# Edits to a minibinder against an IclR family transcriptional regulator

Target, an IclR family transcriptional regulator from Actinomycetota (possibly a single domain): MESIGRQDGQRAEEVAQAAPGGGSTRAVERALGLLGQVCADGGITLTECARRVGVPTSTALRLLRTLDRAGFVTRRRGVFEAGPRLLQLGAQAVGRQGLVRLSEPVLRELVRATGESAYLSMLGPDETAVCVAAVEGTHPVRHVNRVGRSVPLADTAVGMALSGASPPEGYVARRESLEPDVTAIAAAIGRPGGIAGVLSLLGPTFRIDDGTLRRYGALVAGAAQGIAAQFGRAAAAGRAGI

Starting binder, 65 residues: MKLKKGKYILKLPKRKKKSKFESTFVFEGEATSEEDLLEKAKKELSKYFKDPESYLKNGVVYVEY

The two are predicted to dock like this:
Amino acid sequence: MESIGRQDGQRAEEVAQAAPGGGSTRAVERALGLLGQVCADGGITLTECARRVGVPTSTALRLLRTLDRAGFVTRRRGVFEAGPRLLQLGAQAVGRQGLVRLSEPVLRELVRATGESAYLSMLGPDETAVCVAAVEGTHPVRHVNRVGRSVPLADTAVGMALSGASPPEGYVARRESLEPDVTAIAAAIGRPGGIAGVLSLLGPTFRIDDGTLRRYGALVAGAAQGIAAQFGRAAAAGRAGI
Amino acid sequence: MKLKKGKYILKLPKRKKKSKFESTFVFEGEATSEEDLLEKAKKELSKYFKDPESYLKNGVVYVEY
Repeated sequence: MESIGRQDGQRAEEVAQAAPGGGSTRAVERALGLLGQVCADGGITLTECARRVGVPTSTALRLLRTLDRAGFVTRRRGVFEAGPRLLQLGAQAVGRQGLVRLSEPVLRELVRATGESAYLSMLGPDETAVCVAAVEGTHPVRHVNRVGRSVPLADTAVGMALSGASPPEGYVARRESLEPDVTAIAAAIGRPGGIAGVLSLLGPTFRIDDGTLRRYGALVAGAAQGIAAQFGRAAAAGRAGI
Repeated sequence: MKLKKGKYILKLPKRKKKSKFESTFVFEGEATSEEDLLEKAKKELSKYFKDPESYLKNGVVYVEY
């Protein structure tokens, strides 16, 4: 029986022997790791990218050239950066997020009412939350964040809100847990079957006393409930994308 | 360093020592010199912080135009 499939069996064996988890699978994982590093800091040299992923520079160069040919990265003045195909795919992915569209005016209203920076976050990879929309506050001294930046779920207000155990107040607050001098106030946006995302306000602890924190918490919780209601209606009609 | 007239972003320092520099706050203000920018940042911080100069002293200043 095995003699009939001998040639296919040899190819499967060679692939399995080439790398842990298979040669083609390992190459994909390494290429994705390199792509992640290219995008993390707005540009990276070959040597540093290879170091961070833990692969030989010759391997990294070969994989990065493949990503370049596919349009995912571009090399300029000795560094690799995000390429036009990656920008296209990213824009398409964000454009299909109905939650982002519903949340944008709510984020602007939160900033108008508080002066603090407001964010929408969603569950990300590797036990993180990722910022998918941001409206910067209006105070001269203010928190800043960038779309695409992530934080761990552990010990963050956003992560606690994503865990699904809502307190009676409807929001979670953390003072200086991840970032020094930062107070974060977060509320989950519910959906049928779970949590669609999290609204948050972040600002300097020295500006947010307990009374202010409770007021901002009520605002964020109310805003999240309002989005959830709209999201539920849109989802029932089959119009909301997630 | 000489500044042109305009808006500047000053990254405010983390207060924890020994970690890699990461700033999650900015001060935005108009300035014509670094001294002018820092004085304006100090004035704004003094609304909430008794010793803003000590806070600024321990940080890294980025000028972004």

The binder's second strand pairs with the target's backbone along Pro140 to Val144. Nearby lie an acidic target loop bearing Glu179 and Asp181, and a helix bearing Phe206 and Arg207. Residues numbered above 100 are the target's; the rest are the binder's.

All structures and binding changes here are computed predictions, not measurements. Each variant is made from, and compared with, the incumbent, the best design so far.

## The paired strand and its neighbors

What does F25R do to Phe25, a strand residue nestled against Arg142, His143, Asp181, Val182, Gly203 and Pro204?

Result: The edit is predicted to impair binding severely, and the binder cannot be placed reliably. A charged side chain probably suits this partly nonpolar patch poorly, even with Asp181 nearby.

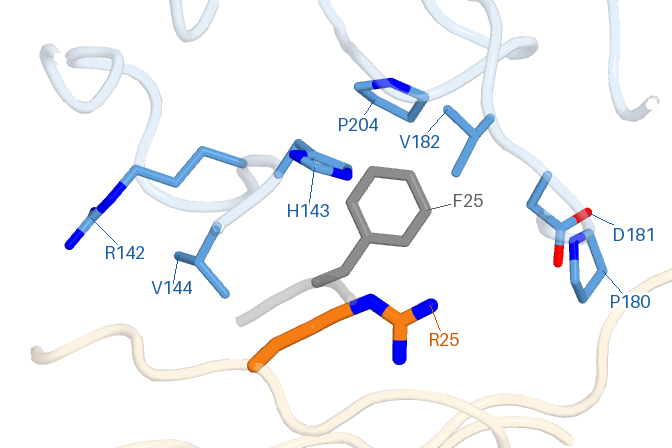
F25R overlaid on the earlier pose near Arg142, His143 and Val182, with the old side chain gray, the new one orange and target residues blue. The close-ups each come from a single predicted structure, whose polar contacts are dashed; the discussion ignores those that don't recur across predictions.

How does L45F fare, where helix residue Leu45 touches Val141 and Phe206?

Result: It ranks higher and becomes the incumbent. Phe45 rests on Val141, and the binder shifts, bringing Leu12 to Glu179 and Pro13 to Pro180 while breaking Arg15's salt bridge with Asp181. The gain may come from this repositioning.

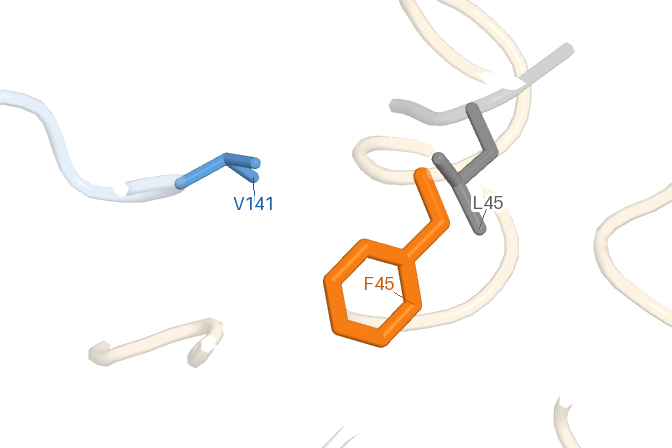
L45F beside Val141, with the old binder overlaid on the new pose.

What follows from E28G, given that strand residue Glu28 makes a backbone hydrogen bond with Pro140 and lies against Arg142 in a salt bridge?

Result: The variant scores below the incumbent. Gly28 keeps the backbone bond, but the pose shifts and the Arg142 contacts vanish, which likely explains the drop.

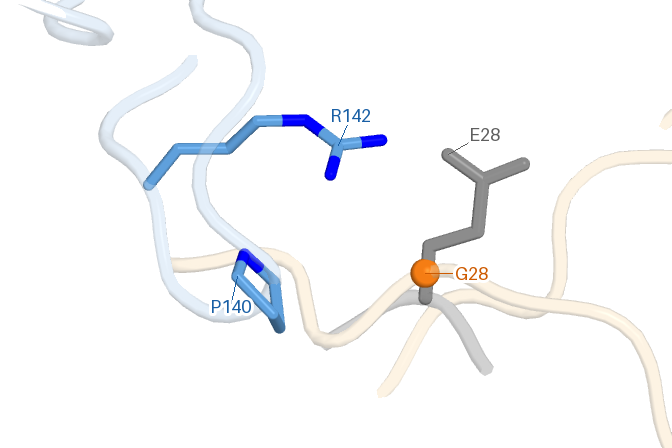
E28G beside Pro140 and Arg142.

What about F27Y/K47E/K50E? Strand residue Phe27 covers Pro140 and Val141, helix residue Lys47 grazes Phe206, and loop residue Lys50 pairs with Glu176 and contacts Asp181 and Phe206.

Result: The combination ranks lower. In a shifted pose, Tyr27 retains only Pro140, and neither glutamate holds a contact. The acidic loop may repel Glu50, but no edit can be blamed alone.

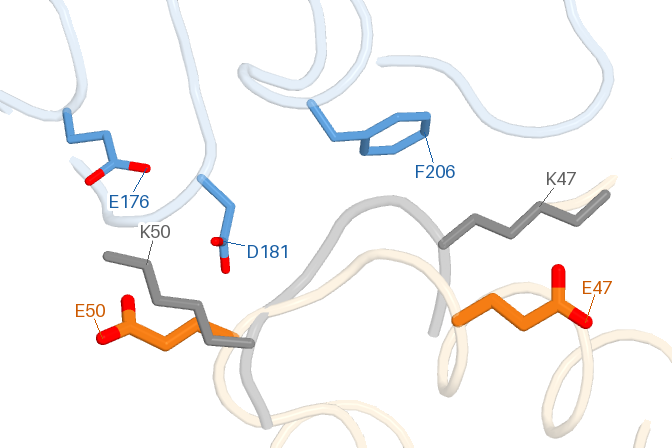
K50E and K47E with Glu176, Asp181 and Phe206.

How does F27L, a single edit, affect the strand where Phe27 meets Pro140 and Val141?

Result: It is predicted to destabilize the complex greatly. Leu27 touches both residues still, so its contacts do not explain the loss; the broad aromatic ring may simply fit better.

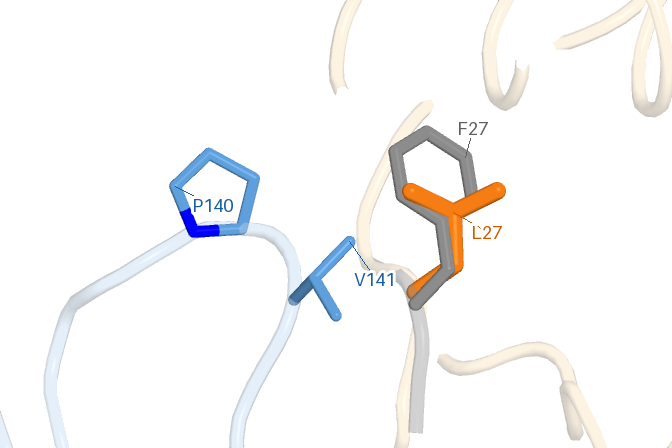
F27L beside Pro140 and Val141.

What if E28D shortens Glu28, the partner of Arg142, while keeping its charge?

Result: This is predicted to impair binding. Asp28 preserves the salt bridge and backbone bond but no longer lies along Arg142, suggesting that length matters.

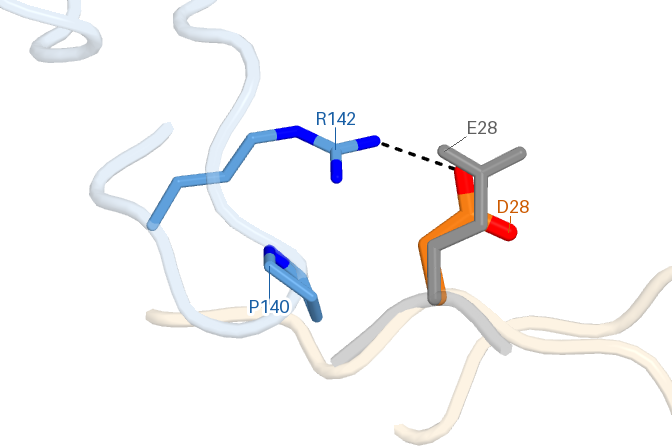
E28D beside Pro140 and Arg142.

## The helix, sheet and adjoining loops

What does P52I do in a loop where Pro52 has no lasting contact with the target?

Result: It scores above the incumbent and is carried forward. Ile52 also stays clear of the target. Tyr48 regains a contact with Phe206 while other contacts lapse, so the cause is unclear.

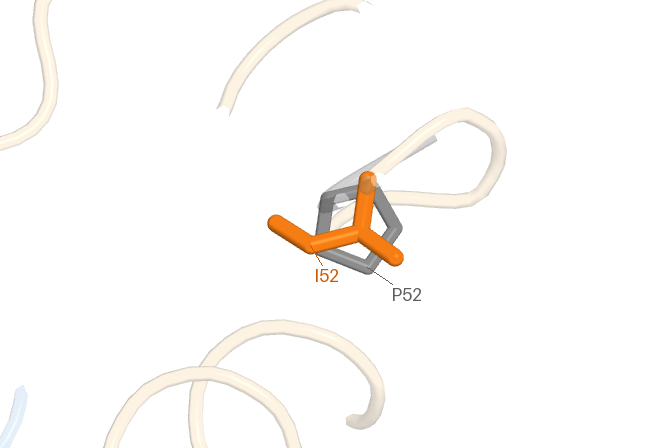
P52I, with no target residue close enough to draw.

How does I9P/A41L/E44Y fare? Ile9 in the first strand and Ala41 in the helix lie outside the interface, while helix residue Glu44 brushes Val141.

Result: The set is predicted to stabilize the complex and is kept. Tyr44 lies against Pro140 and Val141 and hydrogen-bonds to Arg207. As the pose shifts, Lys7 pairs with Glu136 and Leu10 reaches Val141. Tyrosine plausibly suits this nonpolar surface with a polar rim, though its share is not isolated.

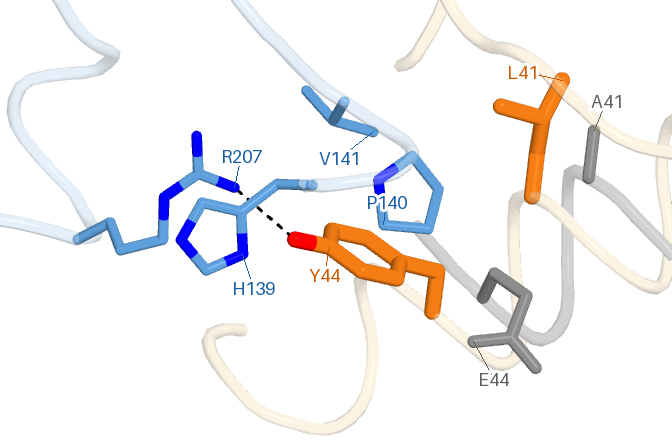
E44Y and A41L near Pro140, Val141 and Arg207, with the old binder overlaid on the new pose.

What comes of L10Y/T24W/E28V? Leu10 touches Val141, loop residue Thr24 hydrogen-bonds to His143, Val144 and Glu179, and Glu28 pairs with Arg142.

Result: The variant ranks far lower. Tyr10 only skims Val141, Trp24 touches Val144 without the hydrogen bonds, and Val28 meets Arg142 without a salt bridge. The combined loss of polar bonds is a likely cause.

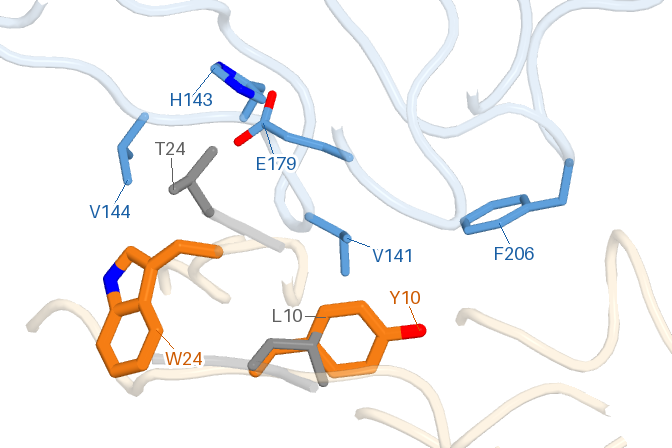
T24W and L10Y near Val141, His143, Val144 and Glu179.

And E22P/G29V/A31Y? Loop residue Glu22 lightly touches Glu179 and Pro180, while strand residues Gly29 and Ala31 make no regular target contact.

Result: These edits are predicted to improve binding and join the incumbent. Pro22 grazes Glu179, and the other two remain off the interface. The contacts offer no clear explanation, although proline might stiffen the loop, and valine and tyrosine tend to favor strands.

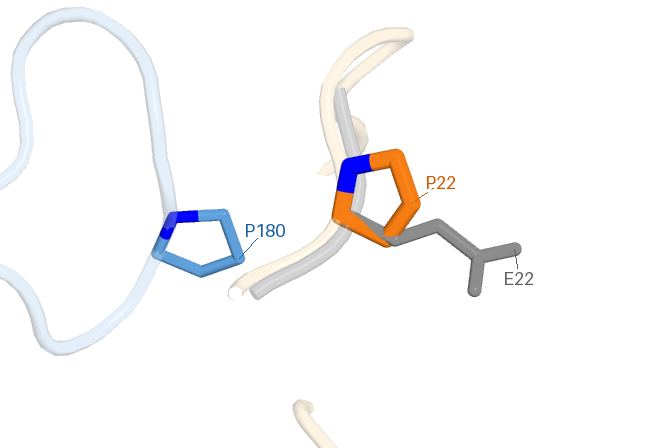
E22P near Pro180.

## The charged rim and nonpolar patches

What does K17M change, where loop residue Lys17 just reaches Ser177?

Result: It scores level with the incumbent and is not kept. Met17 contacts Glu176, Ser177 and Pro180, but extra contact here apparently adds little.

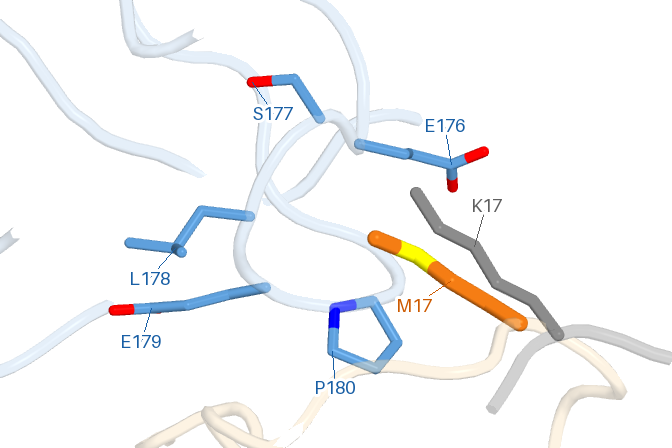
K17M near Glu176, Ser177 and Pro180.

What happens when K7E reverses the charge of Lys7, a first-strand residue paired with Glu136 but close to the positive Arg142?

Result: The variant scores far below the incumbent. Glu7 pairs with Arg142 and now sits near the negative Glu136. With Glu28 also nearby, negative charge may become crowded.

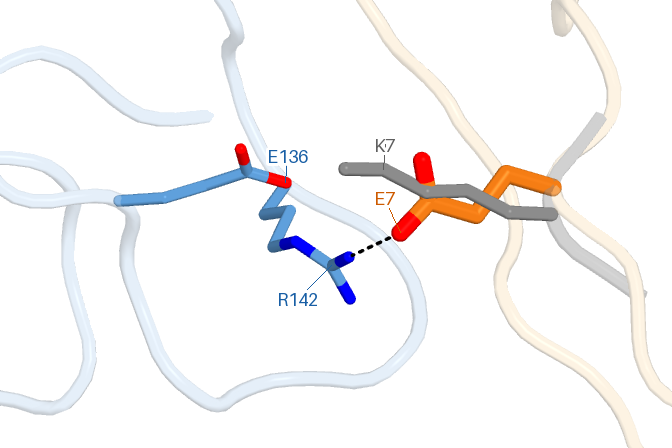
K7E with Glu136 and Arg142.

How does K7Q/K14F/V26G fare? Lys7 pairs with Glu136, loop residue Lys14 rests on Pro180, and strand residue Val26 touches Arg142 and Val144.

Result: The set is predicted to impair binding sharply. Gln7 and Phe14 disengage, and Gly26 keeps only the backbone bond to Arg142. Any of these losses could matter, and glycine may also loosen the strand.

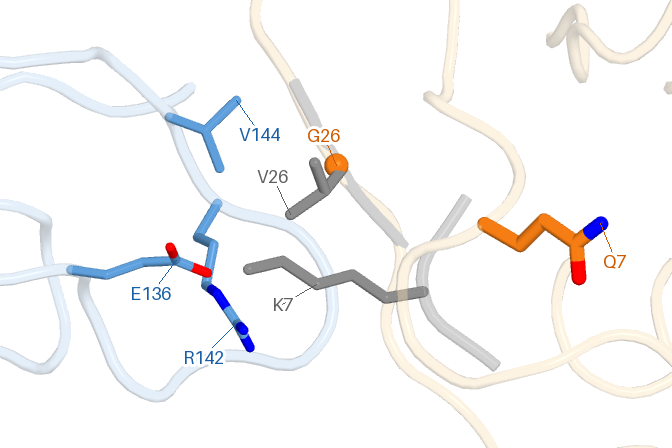
V26G and K7Q near Glu136, Arg142 and Val144.

What if K17N puts a short, neutral side chain where Lys17 skims Ser177?

Result: Predicted binding is essentially unchanged, and the incumbent stays. Asn17 touches Pro180; like methionine, it suggests a tolerant position.

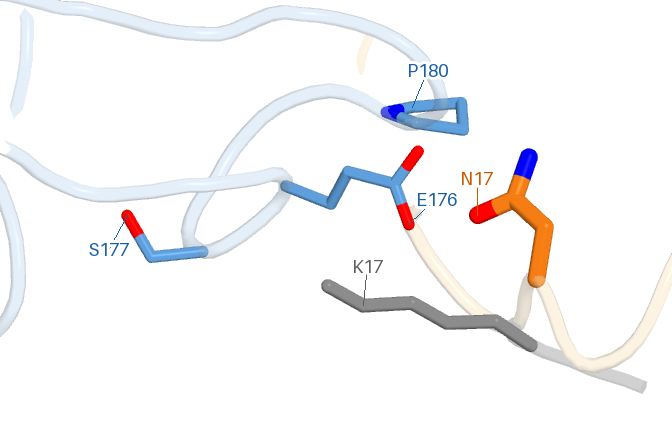
K17N near Glu176, Ser177 and Pro180.

What about L12R/F21R/F25V? Loop residues Leu12 and Phe21 touch Asp181 and Leu178 respectively, while Phe25 covers the patch around His143, Val182 and Pro204.

Result: The variant ranks about the same and is not adopted. Val25 makes only light contact, Arg21 stays on Leu178, and Arg12 adds a salt bridge with Asp181. That bridge and a new hydrogen bond from Tyr44 to His139 may offset the lost packing.

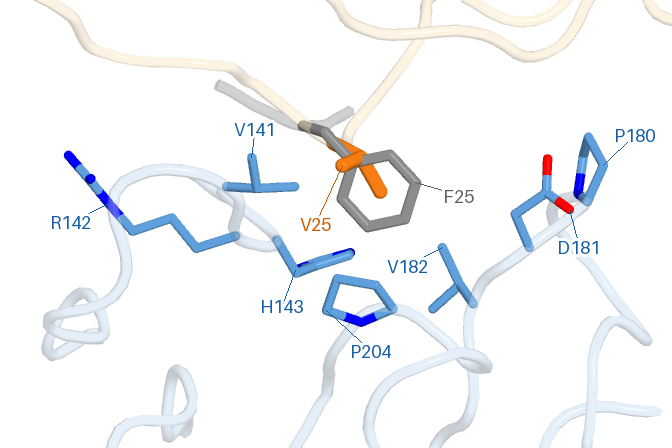
F25V near Arg142, His143, Val182 and Pro204.

What follows when F49G removes the side chain of Phe49, a loop residue lying against Phe206?

Result: The variant scores on a par with the incumbent, which remains. Gly49 leaves the interface, but Leu12 reaches Phe206 and Tyr48 reaches Arg207, perhaps compensating.

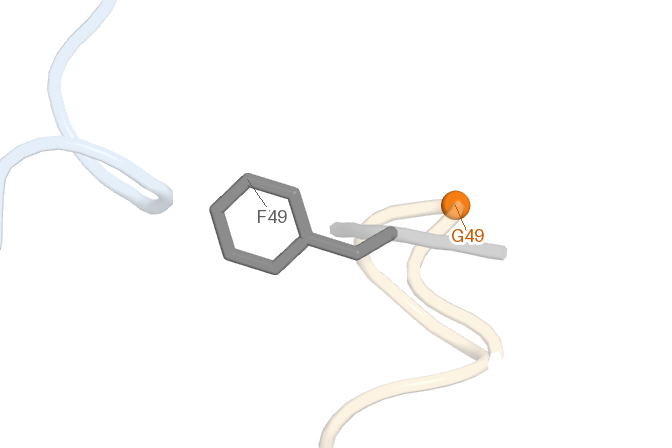
F49G, with the old binder overlaid on the new pose and no target residue close enough to draw.

How does S23E/F25Y/Y48V fare? Loop residue Ser23 has no persistent contact, Phe25 occupies the patch by Val182, and helix residue Tyr48 leans on Phe206.

Result: It ranks far lower, and no dependable bound arrangement emerges. An acid near the acidic loop, a hydroxyl at position 25 or the missing ring at 48 could each contribute.

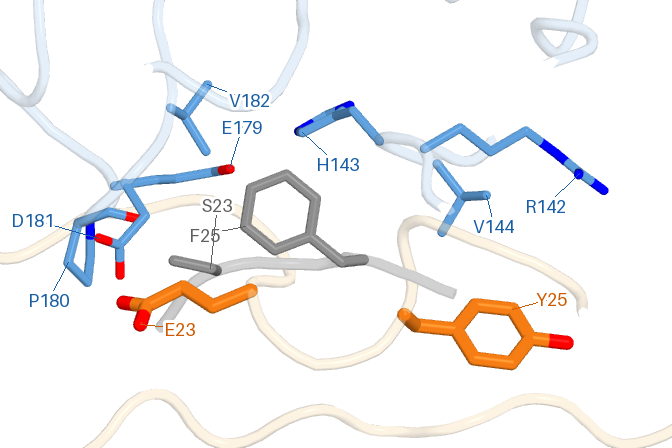
F25Y and S23E overlaid on the earlier pose near His143, Glu179, Asp181 and Val182.

## The whole interface

The best design carries L45F, P52I, I9P/A41L/E44Y and E22P/G29V/A31Y. It ranks far above the start, and its interface is predicted with confidence.

Final binder: MKLKKGKYPLKLPKRKKKSKFPSTFVFEVEYTSEEDLLEKLKKYFSKYFKDIESYLKNGVVYVEY

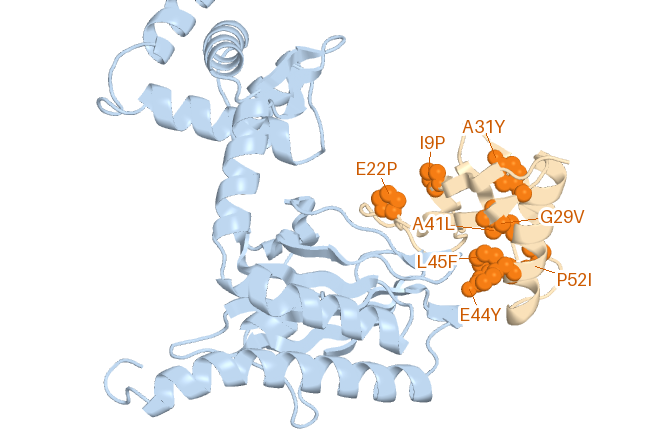
The final complex, with the target pale blue, the binder pale orange and side chains that differ from the start as orange spheres.

The predictions favor a binder strand paired with the target's Pro140 to Val144, with phenylalanine at 27, a full-length glutamate at 28 against Arg142, and Lys7 beside Glu136. Position 25 appears to need a nonpolar side chain, with valine tolerated alongside other edits. Hydrogen-bonding Thr24 and nonpolar Val26 look worth keeping, though both are tested only in combinations.

On the helix, the predictions favor aromatic rings facing Val141, Phe206 and Arg207: Phe45 and, less certainly, Tyr44 and Tyr48. Loop positions 17 and 49 tolerate the edits tried. The predictions disfavor arginine at 25, leucine at 27, a shorter side chain at 28, glutamate at 7 and, tentatively, new acids facing the target's acidic loop.